# Designing a minibinder against Mini-ribonuclease 3

## The target and its site

The target was Mini-ribonuclease 3 from Thermotogota, a small member of the RNase III family.

Target sequence, possibly one domain of the protein: MSVSFMSPIDPDFIESLRCTAPIHEIPVDVLAYVGDAVYNLHCVMLSIGDGRKDVSKANRVASLWKSAKGQDQFLYFLLDRLTEEERTVVKRGRNSKGAKKRGNDASYRNSTGFETLIGYLFLAKRETRLREILDVLTRFFSEPALTP

Starting design, a 94-residue minibinder: QRLKTVNEILDFIEEQATKSPLLSPSQKDITQDFVLEFIVFKLREQGAGGLNEDRLLKEFREEIKKDKEIQDNLSEAQREAAVDILRPTIAAVQ

This is the structural model for those sequences.
Amino acid sequence: MSVSFMSPIDPDFIESLRCTAPIHEIPVDVLAYVGDAVYNLHCVMLSIGDGRKDVSKANRVASLWKSAKGQDQFLYFLLDRLTEEERTVVKRGRNSKGAKKRGNDASYRNSTGFETLIGYLFLAKRETRLREILDVLTRFFSEPALTP
Amino acid sequence: QRLKTVNEILDFIEEQATKSPLLSPSQKDITQDFVLEFIVFKLREQGAGGLNEDRLLKEFREEIKKDKEIQDNLSEAQREAAVDILRPTIAAVQ
Repeated sequence: MSVSFMSPIDPDFIESLRCTAPIHEIPVDVLAYVGDAVYNLHCVMLSIGDGRKDVSKANRVASLWKSAKGQDQFLYFLLDRLTEEERTVVKRGRNSKGAKKRGNDASYRNSTGFETLIGYLFLAKRETRLREILDVLTRFFSEPALTP
Repeated sequence: QRLKTVNEILDFIEEQATKSPLLSPSQKDITQDFVLEFIVFKLREQGAGGLNEDRLLKEFREEIKKDKEIQDNLSEAQREAAVDILRPTIAAVQ
């Protein structure tokens, strides 16, 4: 009960939903699909603050960070903080058929790479690393004038 | 006291949009989103000290020309209302 309430990105909760394939067998498009959901939930939870915010206002803030442009900026900021393994995952997502079909805009390819990374870390049960990345990005963009 | 956080900036933009008599509720929503995205990403890219009102207004008008949702939903006069919301917002974040 408390784990589900306090940690909506808990990999143990997702395991109960029967995603059992080894991580390296999971297609990039599935990783991005999961990553989109995980990241969007994170954005929603941050946007509501202590839960008493107006939902229209919360959604406006969450939509800013959920956008392809917002995700692209997150990835750009992260580039020199990623391990080689993580950079490889991002590259797989950027080069996927789904990313290329969204058009020639680099922001869409980068956002797919970012979502693939988030999905990878989530499904590979890299919870500590996932929280590190999400916490840094959240603090960074809550005061947009701050520089790394 | 300059505005620093996304929530403070959003609150300010909403206040400015409430003063506009030209925008319907749905048009206010579209406009607020567009202005917020523009100023937040400019702050992100350039910092507060790197902002210039004249340059940003020119860049914003170019973004208006490219944006299909704005072109489909706002008249020329309503697009100027968006500029009038952005102008004080630039001053407030500097």

The site combined a helical face, carrying the target's Lys57, Arg60, Leu64 and Lys69, with a stretch near its C-terminus, around Phe140 and Pro144. The binder met it mainly with its first two helices. Every structure and change in binding described here was computed, and none was measured. Each candidate was made by mutating the incumbent, the best binder up to that point.

## Along the binder's second helix

Predicted binding after mutating leucine 36 to serine and arginine 44 to glutamine was about unchanged, and the starting design stayed. Leu36 had rested against the target's Arg60 and Leu64, while serine hardly reached Leu64. Gln44 gave up a hydrogen bond to the target's Leu146 backbone but made one to Gln73 and touched Trp65, so losses and gains may have cancelled.

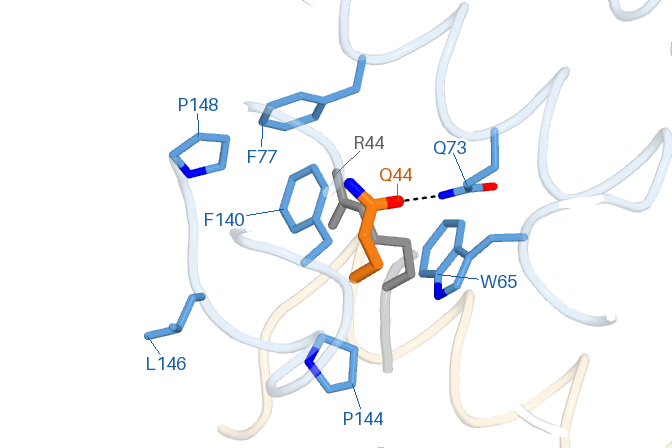
Arginine 44 to glutamine near the target's Trp65, Gln73 and Phe140, with the old side chain gray, the new one orange and target residues blue. The close-ups each come from a single predicted structure, whose polar contacts are dashed; the text goes by what most predictions agree on, which may be fewer bonds.

The candidate with aspartate 11 to glutamine and aspartate 33 to isoleucine was predicted to be the weaker binder, and was dropped. The aspartates had formed salt bridges with the target's Lys57 and Arg60, respectively. Neither replacement carried a charge, a plausible cause, although no reliable complex emerged to inspect.

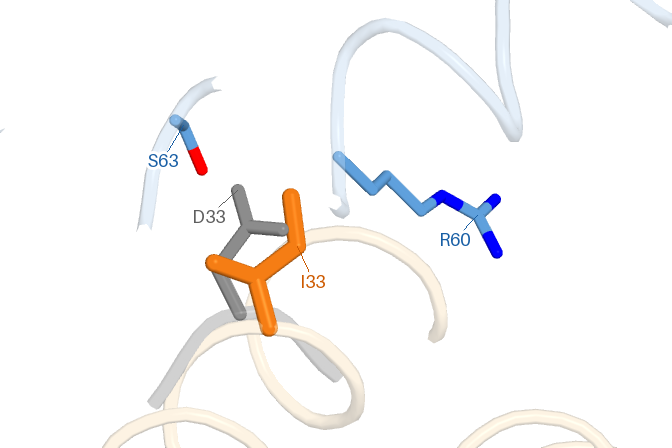
Aspartate 33 to isoleucine beside the target's Arg60 and Ser63.

Upon mutation of glutamine 32 to methionine and leucine 43 to phenylalanine, the modelled complex formed about as readily, so the incumbent remained. Methionine lost glutamine's hydrogen bond to the target's Arg60, while Phe43 kept the contact with the target's Pro144 and added Ala145.

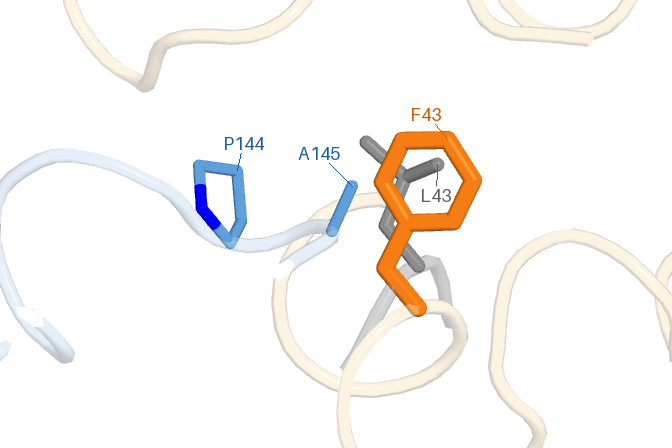
Leucine 43 to phenylalanine beside the target's Pro144 and Ala145.

Carrying leucine 43 to methionine alone, the binder improved in predicted binding and became the incumbent. Methionine lay against the target's Pro144 just as leucine had, and the binder's Phe41 gained contact with the target's Trp65. The flexible side chain may have let the helix settle differently.

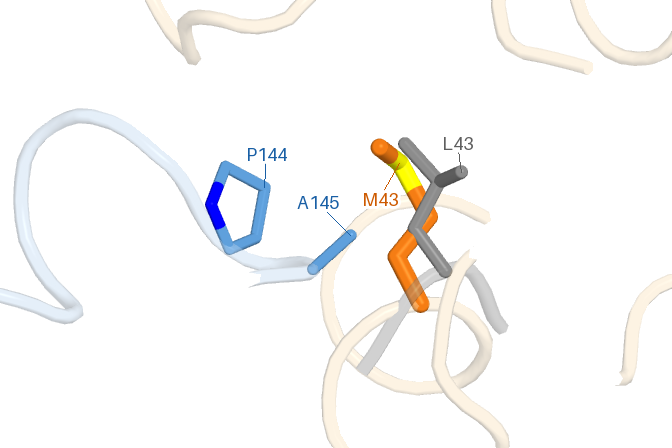
Leucine 43 to methionine beside the target's Pro144 and Ala145.

In the model, lysine 4 to arginine, leucine 10 to glutamate and arginine 44 to phenylalanine appeared to leave the binder better at binding, and all three were kept. Position 4 stayed peripheral. Glu10 traded leucine's contact with the target's Arg60 for Val61 and a salt bridge to Lys53. Phe44 gave up arginine's backbone hydrogen bonds and settled among the target's Trp65, Phe74, Phe77, Val136 and Phe140, a hydrophobic pocket suited to an aromatic ring. The binder's Val6 also shifted its backbone hydrogen bond from the target's Ser142 to Phe141. No single mutation could be credited.

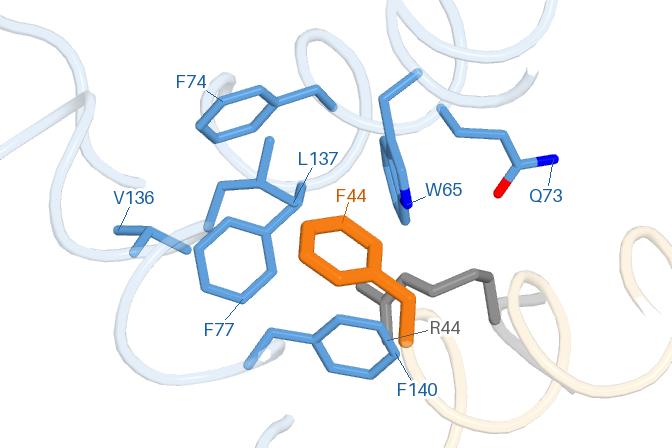
Arginine 44 to phenylalanine among the target's Trp65, Phe74, Phe77, Val136 and Phe140.

Predicted binding after aspartate 11 to glutamine and glutamate 37 to valine was sharply reduced, and the candidate was discarded. Asp11 had paired with the target's Lys57, and Glu37 with Lys69 while leaning on Leu64. Removing both charges again left no trustworthy pose, suggesting that these salt bridges helped position the binder.

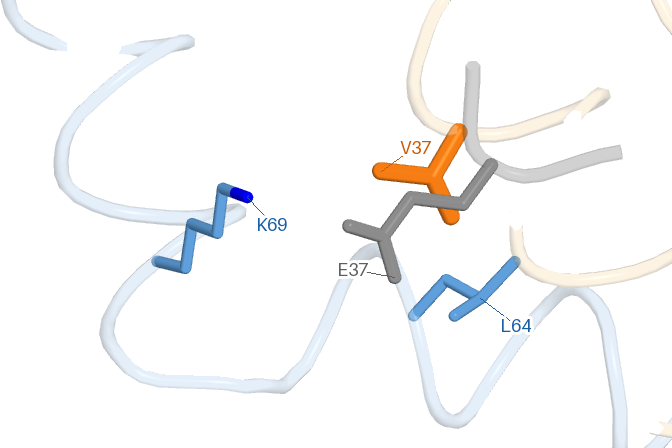
Glutamate 37 to valine beside the target's Leu64 and Lys69.

## Facing the target's Trp65 and Phe140

The candidate with phenylalanine 41 to leucine, methionine 43 to isoleucine and phenylalanine 44 to tyrosine was a far weaker binder in the prediction, and was set aside. Phe41 had spanned the target's Leu64, Trp65, Lys69, Gly70 and Gln73, whereas leucine reached only Leu64 and Lys69. Ile43 retained just the target's Pro144. Tyr44 hydrogen-bonded to the target's Trp65 and Phe141 backbone but lost Phe77, Val136 and Phe140, as though its hydroxyl had drawn the ring toward polar partners.

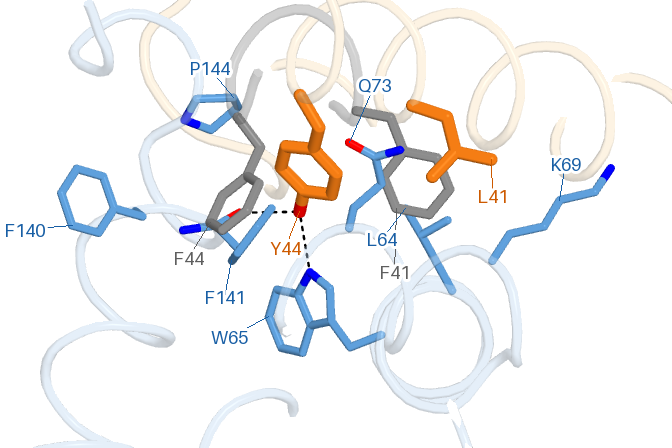
Phenylalanine 44 to tyrosine and phenylalanine 41 to leucine near the target's Leu64, Trp65, Lys69 and Phe141.

Upon mutation of glutamate 37 to arginine, phenylalanine 41 to glutamine and methionine 43 to valine, the modelled complex formed much less readily, and the incumbent stood. Arg37 replaced the salt bridge to the target's Lys69 with a like charge. Gln41 touched only the target's Gln73, and Val43 lost Ala145. Charge pairing and hydrophobic cover had both suffered, and either could have contributed.

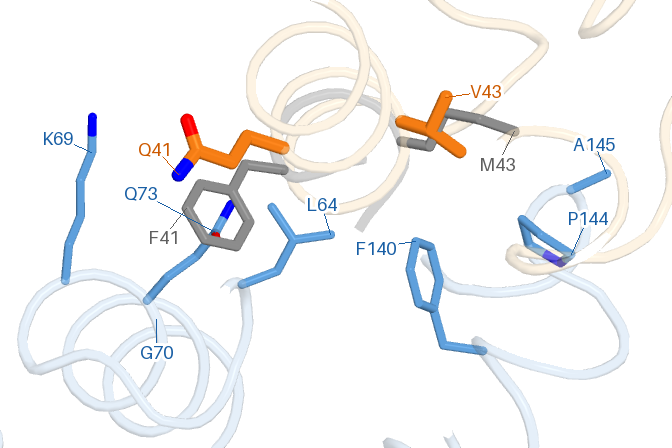
Phenylalanine 41 to glutamine and methionine 43 to valine near the target's Lys69, Gln73, Phe140 and Pro144.

Carrying threonine 5 to valine and phenylalanine 44 to valine, the binder was heavily impaired in predicted binding, so neither was kept. Val5 only grazed the target's Ser142, where threonine had rested. Val44 still met the target's Trp65 and Phe140 but fell short of Phe74, Phe77 and Val136. Hydrophobicity without reach seemed insufficient.

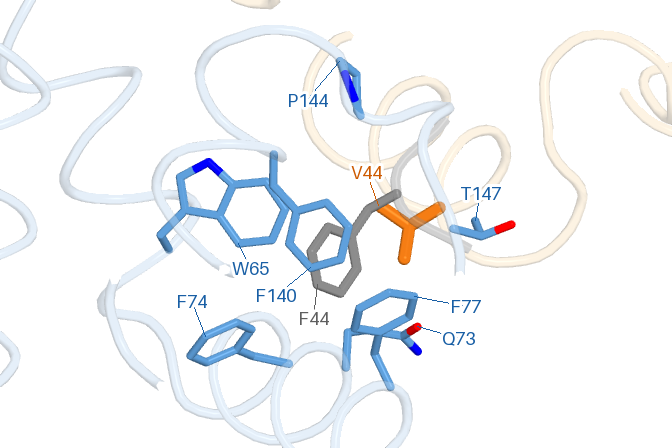
Phenylalanine 44 to valine near the target's Trp65, Phe74, Phe77 and Phe140.

In the model, valine 6 to leucine together with phenylalanine 44 to valine appeared to leave the binder worse at binding, and this pair also went no further. Leu6 kept its backbone hydrogen bond to the target's Phe141 but lost Phe140 and Pro144. Val44 again missed the depths of the pocket. In both Val44 candidates the binder's Val40 and Met43 also parted from the target's Phe140, hinting that the ring had supported its neighbours' packing.

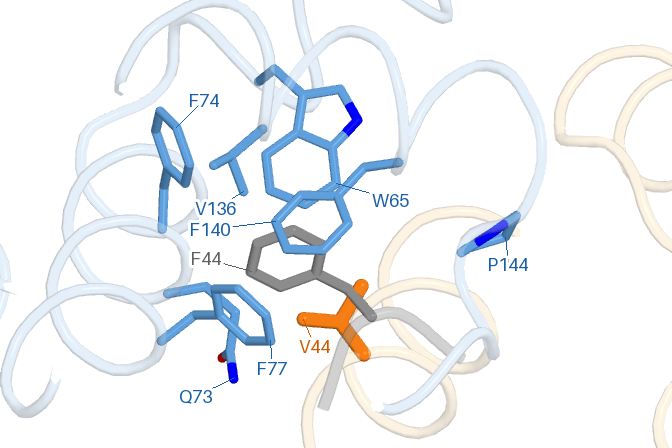
Phenylalanine 44 to valine with the target's Trp65, Phe74, Val136 and Phe140.

## Around the target's Lys57 and Arg60

Predicted binding after threonine 5 to leucine and aspartate 33 to glutamate was reduced, leaving the incumbent in place. Leu5 touched the target's Ser142 as threonine had. Glu33 kept the negative charge, yet its salt bridge to the target's Arg60 disappeared, as did a hydrogen bond between the binder's Asp29 and that arginine. Side-chain length apparently mattered alongside charge.

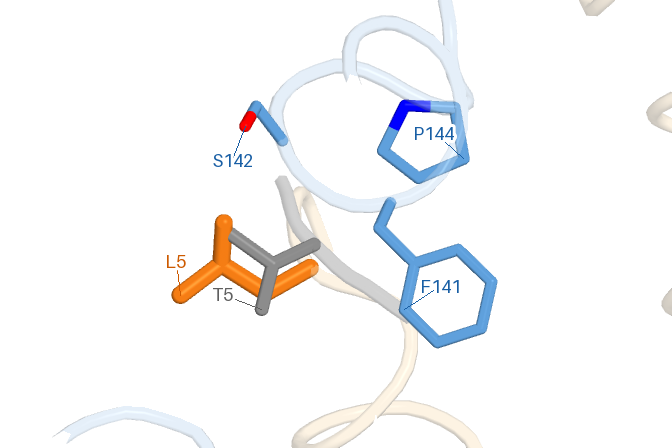
Threonine 5 to leucine beside the target's Phe141, Ser142 and Pro144.

The candidate with glutamate 14 to leucine and aspartate 33 to leucine was computed to be the weaker binder, and was not retained. Salt bridges to the target's Lys57 and Arg60 both vanished. Leu14 scarcely met Lys57, while Leu33 lay against the target's Leu64 instead. That new hydrophobic contact seemed a poor exchange for paired charges.

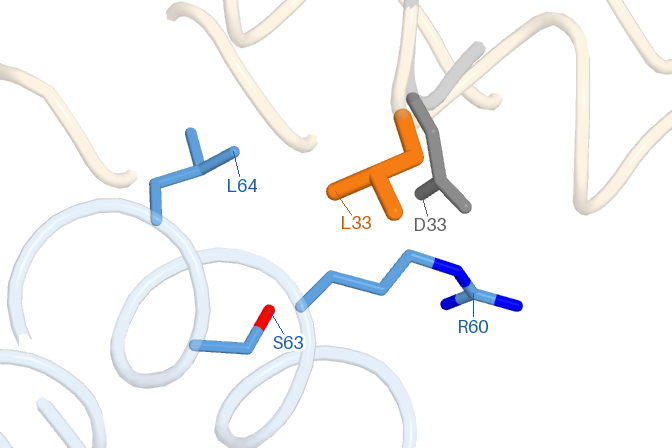
Aspartate 33 to leucine near the target's Arg60, Ser63 and Leu64.

## Where the helices meet the target's C-terminal stretch

Upon mutation of phenylalanine 41 to tryptophan and phenylalanine 44 to tyrosine, the predicted complex formed far less readily, and the incumbent held. Despite its size, Trp41 lost the target's Leu64 and Trp65. Tyr44 repeated its hydrogen bonds to the target's Trp65 and Phe141 while leaving Phe74, Phe77, Val136 and Phe140. Aromatic character alone evidently did not guarantee a fit.

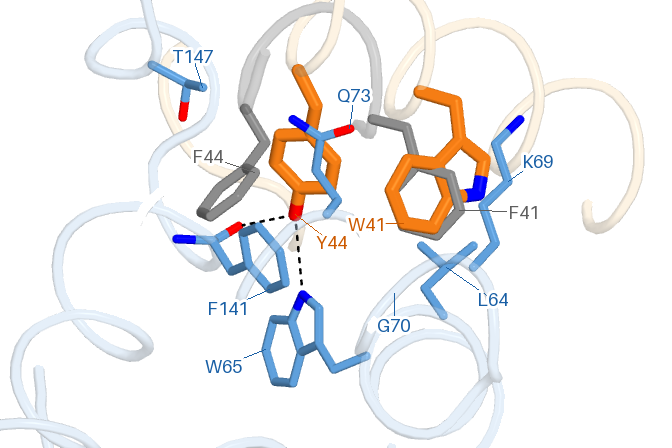
Phenylalanine 44 to tyrosine and phenylalanine 41 to tryptophan near the target's Trp65, Lys69, Gln73 and Phe141.

Carrying methionine 43 to leucine and glutamate 63 to lysine, the binder improved in predicted binding and took over as incumbent. The restored leucine kept the target's Phe140 and Pro144 but released Ala145, and the binder's Phe44 added the target's Gln73. Position 63, in the binder's third helix, made no lasting contact with either side chain. The contacts did not explain the gain, and methionine's earlier advantage may have depended on its surroundings.

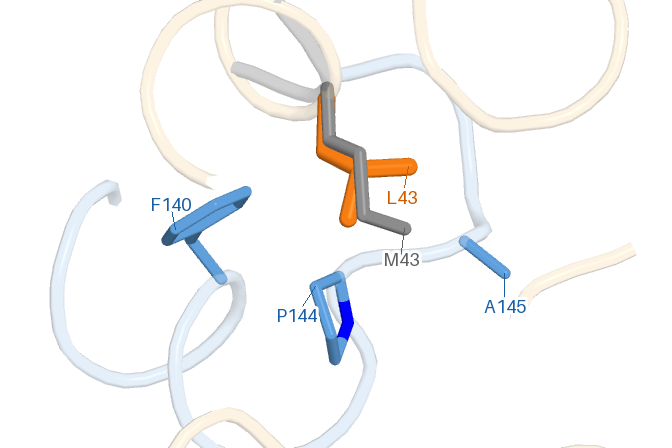
Methionine 43 to leucine beside the target's Phe140, Pro144 and Ala145.

In the model, glutamate 10 to leucine, phenylalanine 41 to leucine and phenylalanine 44 to alanine appeared to leave the binder much worse at binding, and all were discarded. Leu10 could not keep the salt bridge to the target's Lys53. Leu41 held only the target's Lys69 and Gln73, and Ala44 only Gln73 and Phe140, presumably leaving the pocket unfilled.

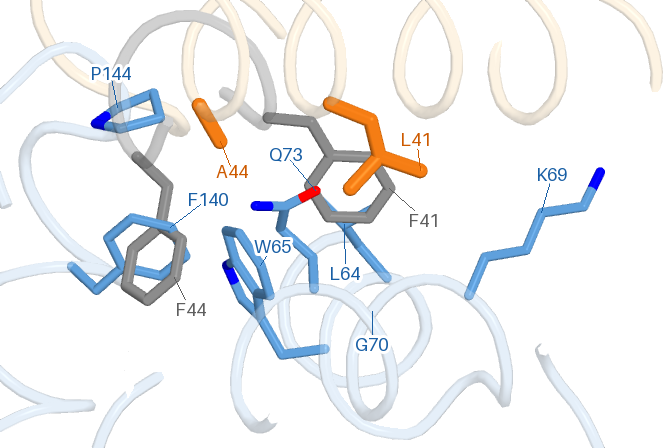
Phenylalanine 44 to alanine and phenylalanine 41 to leucine near the target's Trp65, Lys69, Gln73 and Phe140.

Predicted binding after valine 6 to phenylalanine and aspartate 29 to asparagine was reduced, so the incumbent stayed. Phe6 reached the target's Val61 but lost valine's backbone hydrogen bond to Phe141, perhaps through crowding. Neutral Asn29 gave up both the salt bridge and the hydrogen bond to the target's Arg60.

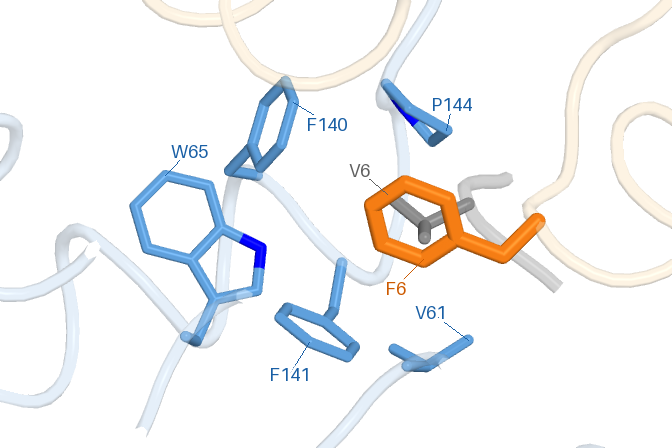
Valine 6 to phenylalanine among the target's Val61, Phe140, Phe141 and Pro144.

The candidate with asparagine 7 to aspartate and glutamine 46 to leucine was predicted to be the stronger binder, and became the incumbent. Asp7 turned a hydrogen bond with the target's Lys53 into a salt bridge. Gln46 had only brushed the target's Thr147, and leucine made no consistent contact. The added charge pair was the likelier explanation, though it was not tested alone.

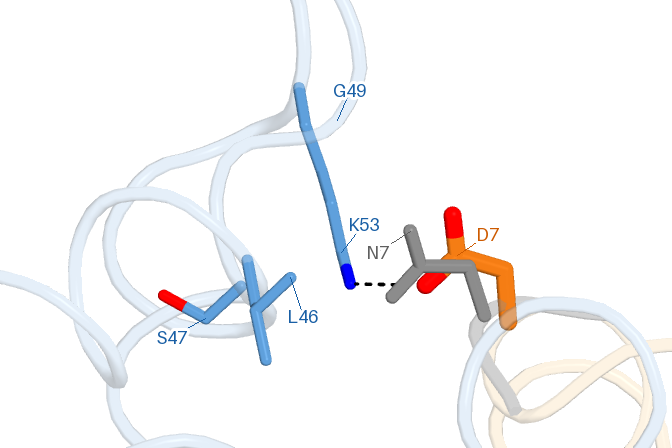
Asparagine 7 to aspartate beside the target's Lys53.

## What the target wanted from a binder

That candidate was the best overall, with a confidently modelled interface and far better predicted binding than the start. It carried forward Arg4, Asp7, Glu10, Phe44, Leu46 and Lys63, while position 43 had returned to leucine.

Final design: QRLRTVDEIEDFIEEQATKSPLLSPSQKDITQDFVLEFIVFKLFELGAGGLNEDRLLKEFREKIKKDKEIQDNLSEAQREAAVDILRPTIAAVQ

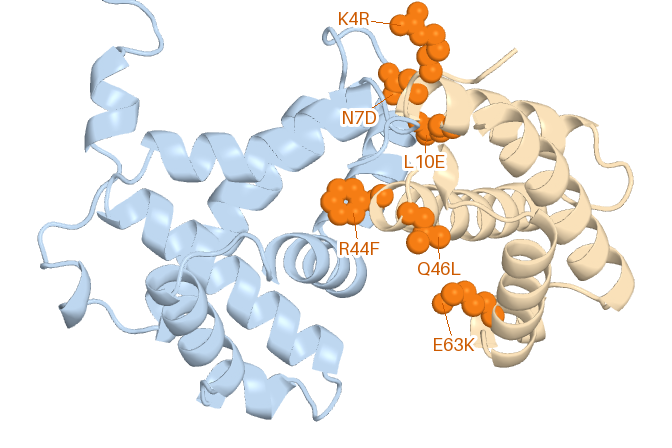
The final complex, with the target pale blue, the binder pale orange and side chains that differ from the start as orange spheres.

The predictions favored a hydrophobic core bordered by acidic residues. In the core, they favored phenylalanine at binder position 44, filling the target's pocket of Trp65, Phe74, Phe77, Val136 and Phe140, and another at 41, spanning the target's surface from Leu64 to Gln73. Leucine or methionine suited position 43 against the target's Pro144, and compact valine suited position 6, with its backbone bonded to the target's Phe141.

Along the border, they favored the binder's Asp7 and Glu10 opposite the target's Lys53, Asp11 and Glu14 opposite Lys57, Asp29 and Asp33 opposite Arg60, and Glu37 opposite Lys69.

Because most mutations came in groups, the cautions were inferences too. The predictions argued against neutralizing or reversing those charges, lengthening Asp33, enlarging Val6, or exchanging either phenylalanine for a smaller side chain or a bulkier, more polar ring.